Interviewer: The target is the lactose-specific EIIA component of the PTS system from Sporomusaceae.

Target sequence: MGNVDQIVFSMVADAGDAQALMMQALEWARMGNYKHANTLMARAEEKMLKAHRVQTGLFKKEAEGMEGQCTVLLAHALDQVMNAMLTQKLIQEIIYLYKR

Starting binder: NEEIAEKADELTDLLMKFQRFQQERQRRFLKALEDGEDDEDAEEFAREDYEVNWRMQQRILEIAEEIIEEDDGDDDDRDRRRRRRQ

Modelled complex:
Amino acid sequence: MGNVDQIVFSMVADAGDAQALMMQALEWARMGNYKHANTLMARAEEKMLKAHRVQTGLFKKEAEGMEGQCTVLLAHALDQVMNAMLTQKLIQEIIYLYKR
Amino acid sequence: NEEIAEKADELTDLLMKFQRFQQERQRRFLKALEDGEDDEDAEEFAREDYEVNWRMQQRILEIAEEIIEEDDGDDDDRDRRRRRRQ
Repeated sequence: MGNVDQIVFSMVADAGDAQALMMQALEWARMGNYKHANTLMARAEEKMLKAHRVQTGLFKKEAEGMEGQCTVLLAHALDQVMNAMLTQKLIQEIIYLYKR
Repeated sequence: NEEIAEKADELTDLLMKFQRFQQERQRRFLKALEDGEDDEDAEEFAREDYEVNWRMQQRILEIAEEIIEEDDGDDDDRDRRRRRRQ
């Protein structure tokens, strides 16, 4: 239980870090600094890949019988990862349009 | 180009609406956890809320695609705008 809680918190933290980096990247892109914006987007992608690997590992552990409060926290963590993924798609398109 | 900038602004507005929606959902989720003497209610809320979020994200993606494909009248030879004969 404690180990699963740490894993869930790391997923939420990585997804949140990714979102913050992507919002910063958008600000730089709006100012015309696409090189810095792309650097921040790459750092955000690293955070998202880290969260995704943790998510995959949790699916394997869930087959081992996690229940209760851990299940609610896991659902929240998956939701935060899903939110970061949509944010990434939108910001990537916005930056692409600014560069065109 | 003004049209390209307008699309970027529209997508930015959509993103900001999505962020506000997510902030409100997170507040409601945390409140449901605070009431957590009844874990079954929190679990049901989380499942339903996850489903609502997924449907909202699909809708957001549809709107974004419509914005991207909005009138590209700068290019007369753009077949997607014609859609093979509107």

Designer: All structures and effects on binding here are computed predictions, not measurements.

Interviewer: The first step is Thr12Lys+Ala46Tyr. Binder Thr12 grazes target Arg30, Ile94 and Tyr98, and Ala46 grazes target Val72 and Ala75. Does predicted binding go down?

Designer: Yes, sharply, so the parent sequence stays. No reliable binding arrangement emerges. Either larger side chain may crowd the interface.

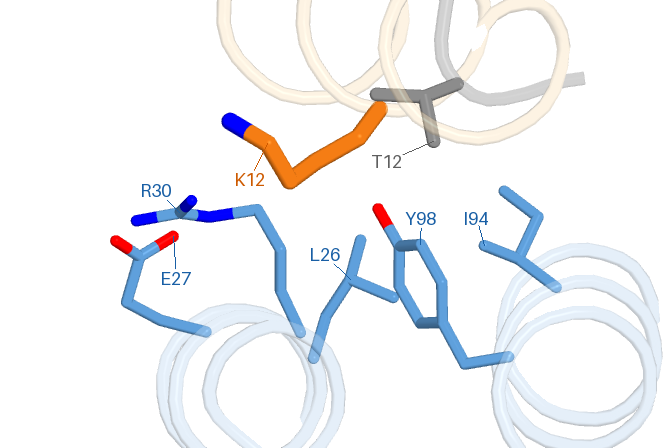
Thr12Lys near target Arg30, Ile94 and Tyr98, with the old side chain gray, the new orange and target residues blue. Only one of the repeated predictions is pictured each time, with dashes for its possible hydrogen bonds; the description keeps to bonds found in a majority of the models.

Interviewer: Leu15 rests against target Met23, Thr87, Leu90 and Ile91, while Leu33 brushes target Val72. Would Leu15Ala+Leu33Met compromise the hold?

Designer: Yes, severely in the prediction. Ala15 hardly reaches that patch, and Met33 only skims target Leu73. Shortening the leucine probably leaves a greasy hollow unfilled.

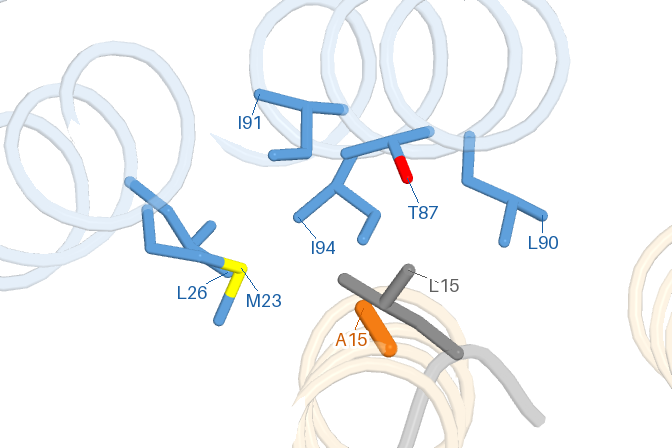
Leu15Ala with target Met23, Thr87, Leu90 and Ile91.

Interviewer: Ala8 meets target Leu97 and Tyr98, and Phe18 meets target Asn83 and Leu86. Is Ala8Gly+Phe18Glu an improvement or a regression?

Designer: A large predicted regression. The binder shifts, Gly8 keeps only faint contact and Glu18 has nothing steady. Both remove nonpolar surface, and glycine may also loosen the helix.

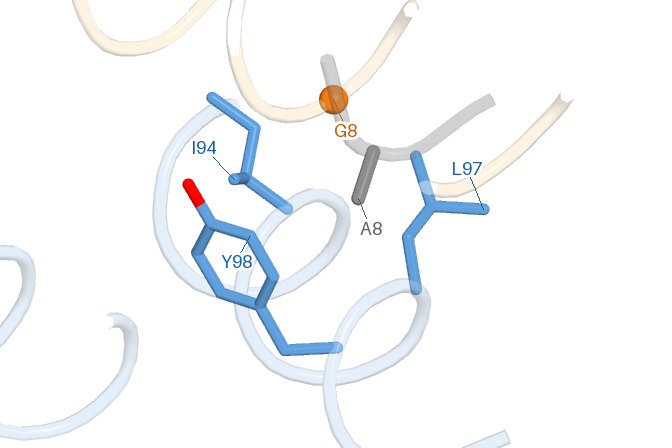
Ala8Gly with target Ile94, Leu97 and Tyr98.

Interviewer: Ile4 lies against target Leu97 and Arg100, and Phe29 against target Val72 and His76. Would Ile4Ala+Phe29Tyr hurt the grip?

Designer: No, it should improve it, and this becomes the parent sequence. Both keep their partners, while binder Asn1 and Asp9 gain hydrogen bonds to target Arg100 and Tyr98. A smaller residue 4 may let the first helix settle closer, though Tyr29 could contribute too.

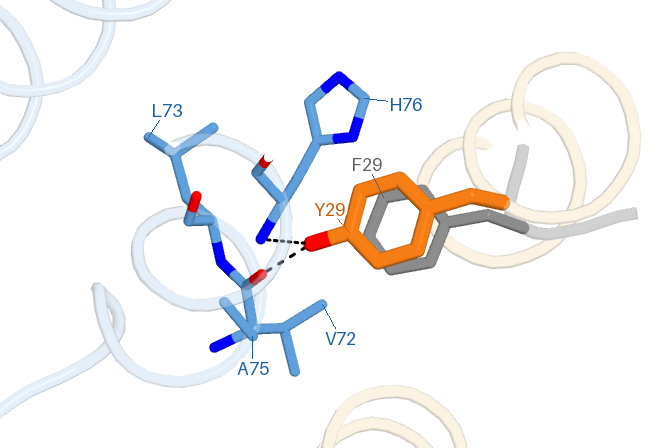
Phe29Tyr with target Val72, Leu73 and His76.

Interviewer: Ala5 brushes target Leu97 and Tyr98, and Gln26 leans on target His76. After Ala5Thr+Gln26Lys, does binding fall?

Designer: No, predicted binding stays about level, and the parent sequence is kept. Thr5 settles against Tyr98 while Lys26 loses His76, so gain and loss may cancel.

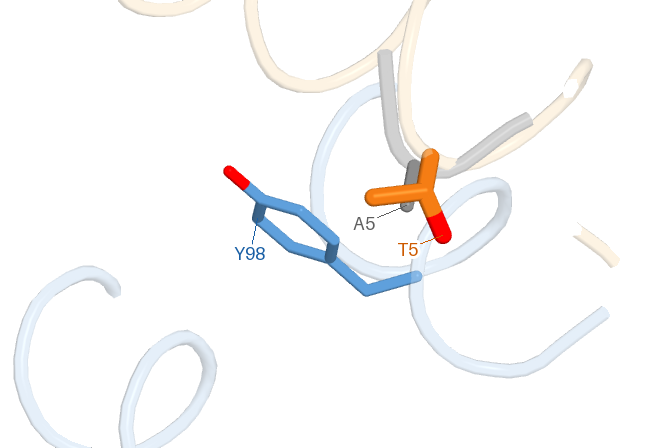
Ala5Thr beside target Tyr98.

Interviewer: Gln22 touches and hydrogen-bonds to target Asn83, and Asp39 grazes target Gln69. Would Gln22His+Asp39Asn loosen the hold?

Designer: Yes, it is expected to. His22 keeps Asn83 and adds a hydrogen bond to target Gln80, while Asn39 has no stable partner. These contacts don't explain the decline.

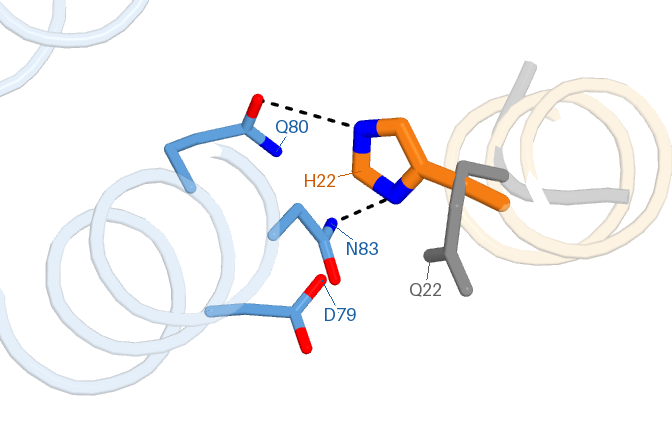
Gln22His with target Asp79, Gln80 and Asn83.

Interviewer: Ala4 and Ala8 cover target Leu97, Tyr98 and Arg100. Is Ala4Ser+Ala8Ser better or worse than the parent sequence?

Designer: Far worse, as modelled. Ser4 has only slight contact, though Ser8 still meets Tyr98 and hydrogen-bonds to the backbone of target Ile94. Hydroxyls probably suit this largely nonpolar patch poorly.

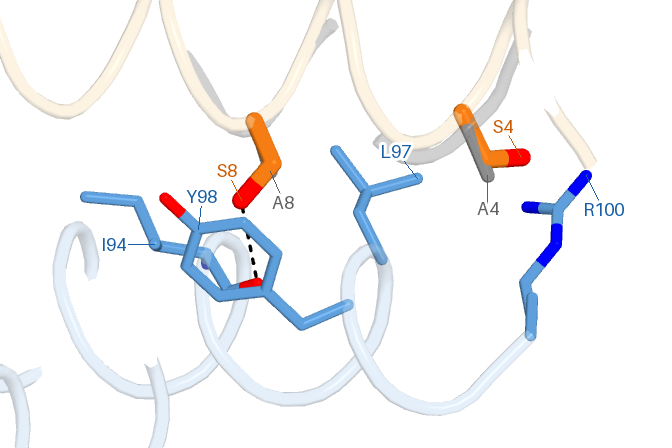
Ala4Ser+Ala8Ser with target Ile94, Leu97, Tyr98 and Arg100.

Interviewer: Lys7 skims target Leu97, and Leu15 fills the patch around target Met23. Would Lys7Leu+Leu15Ile hurt the grip?

Designer: Yes, predicted binding weakens greatly. Both keep their neighbours, but binder Leu11, Leu33 and Tyr50 lose contacts. Isoleucine branches nearer the backbone and may seat the helix differently, although Leu7 could share responsibility.

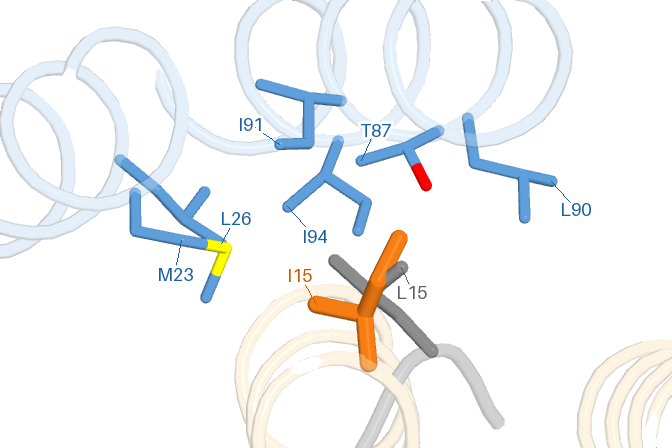
Leu15Ile with target Met23, Thr87, Leu90 and Ile91.

Interviewer: Arg25 forms a salt bridge with target Asp79. Gln57 touches target Met82 and Leu86 and hydrogen-bonds to target Asn83. Does binding drop after Arg25Gln+Gln57Asn?

Designer: No, it rises in the prediction, giving a new parent sequence. Gln25 hydrogen-bonds to both Asp79 and Asn83, Asn57 keeps its partners, and binder Asp39 and Ala42 gain contacts with target Glu67 and Thr71. Shorter amides may fit this polar centre better, but neither replacement is tested alone.

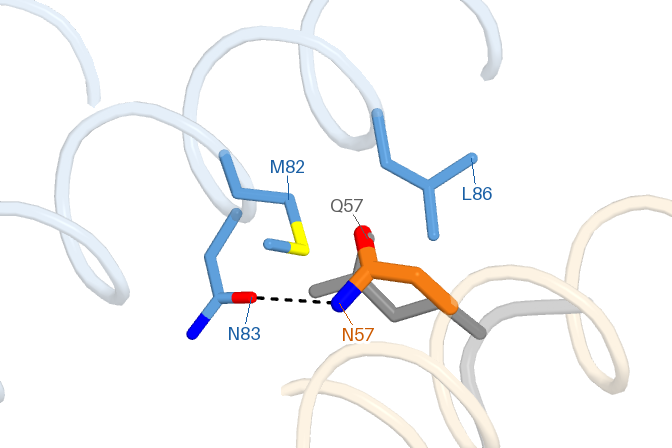
Gln57Asn with target Met82, Asn83 and Leu86.

Interviewer: Phe18 sits against target Asn83 and Leu86, and Asp38, in a loop, brushes target Gly68. Would Phe18Trp+Asp38Gln compromise the hold?

Designer: Yes, the modelled loss is large. The binder moves, Trp18 only grazes target Asn83 and Thr87, and Gln38 has no lasting contact. The larger ring may not fit.

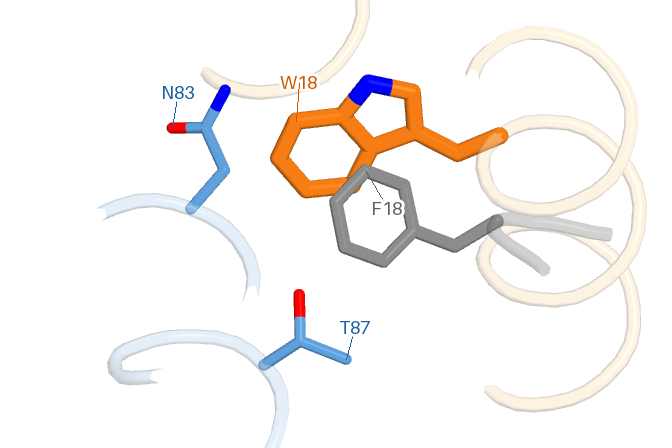
Phe18Trp near target Asn83 and Thr87, with the old binder laid onto the new pose.

Interviewer: Val52 has no regular target contact, and Leu61 touches target Leu86. Is Val52Glu+Leu61Ala a gain or a loss?

Designer: Neither; it is predicted to perform on par and isn't kept. Glu52 remains uninvolved and Ala61 hardly reaches Leu86, suggesting that this contact is dispensable.

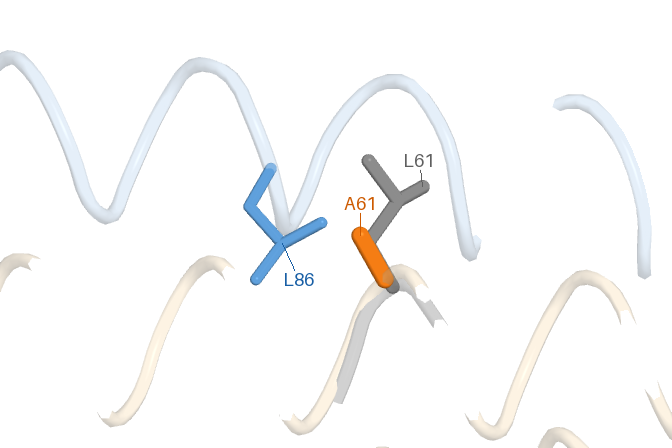
Leu61Ala beside target Leu86.

Interviewer: Thr12 lightly meets target Leu26, Arg30, Ile94 and Tyr98, and Gln26 grazes target His76. Would Thr12Val+Gln26Ser harm the grip?

Designer: Yes, heavily in the prediction, which cannot place the binder with confidence. Valine is about threonine's size, so bulk cannot explain both results at position 12. The hydroxyl may matter, but each came with another replacement.

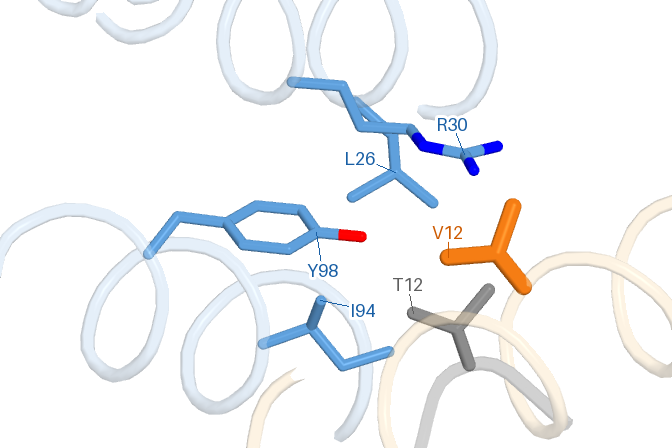
Thr12Val with target Leu26, Arg30, Ile94 and Tyr98.

Interviewer: Ala8 contacts target Leu97 and Tyr98, and Leu15 contacts target Met23, Leu90 and Ile91. Does Ala8Ser+Leu15Ile lower binding?

Designer: Yes, predicted binding falls steeply, with no dependable placement. Both replacements appeared in earlier large losses, which casts suspicion on each without separating them.

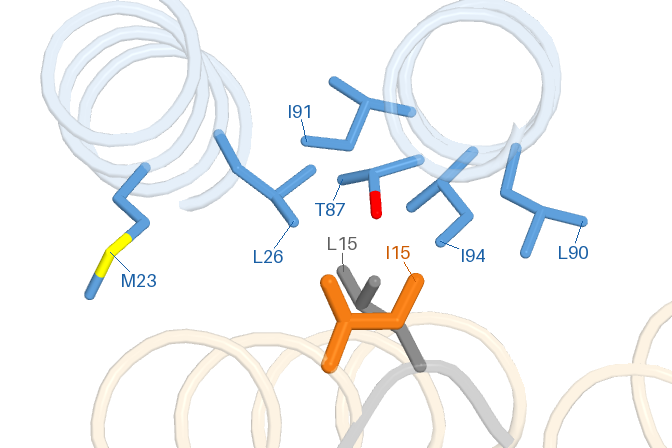
Leu15Ile with target Met23, Leu90 and Ile91.

Interviewer: Binder Gln19 hydrogen-bonds to the target's own Gln19, and Ile68 rests against target Glu93. Would Gln19Tyr+Ile68Lys weaken the hold?

Designer: Yes, greatly, as computed. Tyr19 lies against target Gln19, Ala20 and Met23, while Lys68 finds no steady partner despite its positive charge. The binder shifts and its Leu11, Leu15 and Phe18 lose contacts, probably outweighing the new packing.

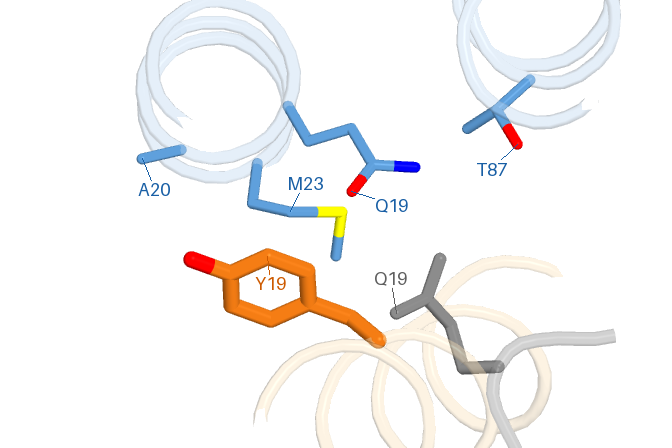
Gln19Tyr with target Gln19, Ala20 and Met23.

Interviewer: Ala4 meets target Leu97 and Arg100, and Leu15 meets target Met23, Leu90 and Ile91. Is Ala4Val+Leu15Tyr an improvement or a regression?

Designer: A major predicted regression. Val4 keeps only Leu97. Tyr15 hydrogen-bonds to target Gln19 and reaches target Leu26, but the binder shifts and its Phe18 loses both partners. This site seems to need leucine's particular shape.

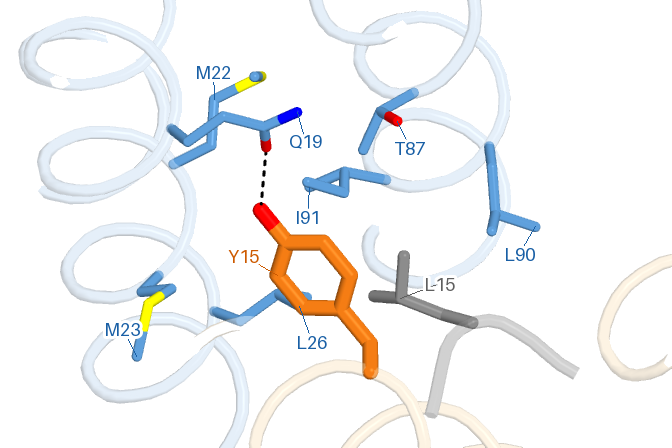
Leu15Tyr with target Gln19, Met23, Leu26, Thr87 and Ile91.

Interviewer: Leu11 lies against target Glu93 and Ile94, and Asp49 is near the like-charged target Asp79. Would Leu11Ala+Asp49Lys hurt the grip?

Designer: Yes, it is expected to weaken drastically, and no trustworthy complex forms. Lysine should relieve the repulsion, so lost leucine packing is the likelier cause, though that is unproven.

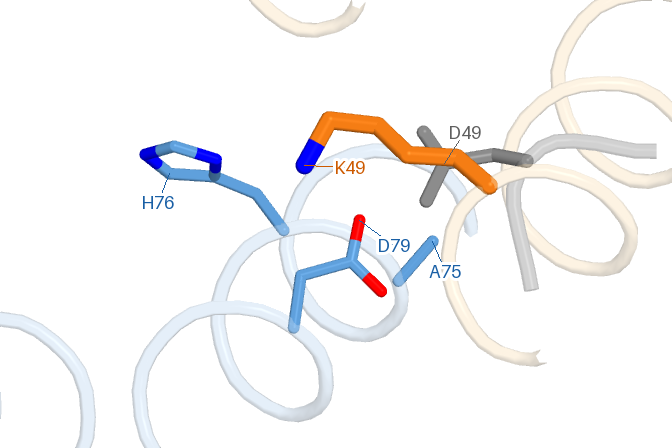
Asp49Lys near target Ala75, His76 and Asp79, with the variant laid onto the earlier design's pose.

Interviewer: Binder Gln19 bonds to target Gln19, and Ala42 nestles against target Gly68 and Thr71. Does binding decline with Gln19Tyr+Ala42Lys?

Designer: Yes, it declines in the prediction. Tyr19 only brushes its partner, and Lys42 meets target Val72 instead. Both Tyr19 variants give up the hydrogen bond, which may matter, and lysine may be too long for alanine's place.

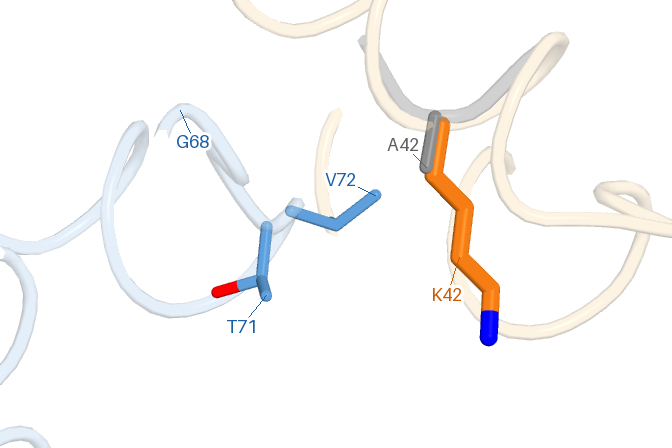
Ala42Lys with target Gly68, Thr71 and Val72.

Interviewer: Phe45 touches target Val72, and Tyr50 touches target Met82. Would Phe45Gln+Tyr50Phe compromise the hold?

Designer: Unlikely; the predicted hold is about the same, so the parent sequence stays. Gln45 loses Val72, but binder Ala46 now meets it, and Phe50 adds target Leu78, perhaps compensating.

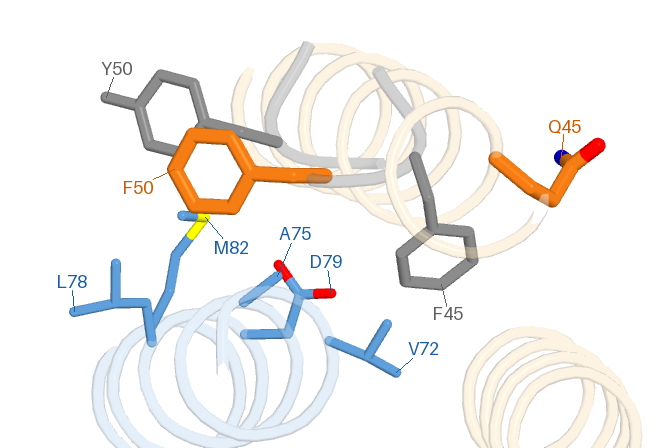
Phe45Gln+Tyr50Phe with target Val72, Leu78 and Met82.

Interviewer: Which design is best overall?

Designer: The one carrying Ile4Ala+Phe29Tyr and Arg25Gln+Gln57Asn. It is predicted to bind far better than the start, with a confidently modelled interface.

Final sequence: NEEAAEKADELTDLLMKFQRFQQEQQRRYLKALEDGEDDEDAEEFAREDYEVNWRMNQRILEIAEEIIEEDDGDDDDRDRRRRRRQ

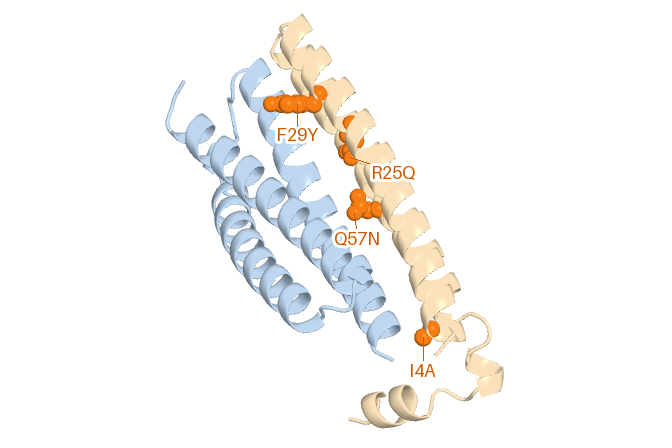
The final complex, target pale blue and binder pale orange, with side chains that differ from the start as orange spheres.

Interviewer: What does this target want from a binder?

Designer: The replacements came in pairs, so single positions remain inferences. The predictions favor a closely fitted nonpolar face on the binder's first helix: Ala4 and Ala8 against target Leu97, Leu11 against target Ile94, Leu15 against target Met23, Leu90 and Ile91, and Phe18 against target Leu86. Thr12 is best left alone.

In the centre, they favor neutral amides, with binder Gln25, Asn53 and Asn57 hydrogen-bonding to target Asn83, and binder Gln19 and Gln22 to target Gln19. Further along, aromatic Tyr29 covers target Val72 and His76, and small Ala42 fits beside target Gly68 and Thr71. Binder positions 5, 45, 50, 52 and 61 appear more forgiving.

They disfavor serine or glycine at the first helix's alanine contacts, reshaping Leu15 or Phe18, and bulky residues that gain a contact while displacing that helix.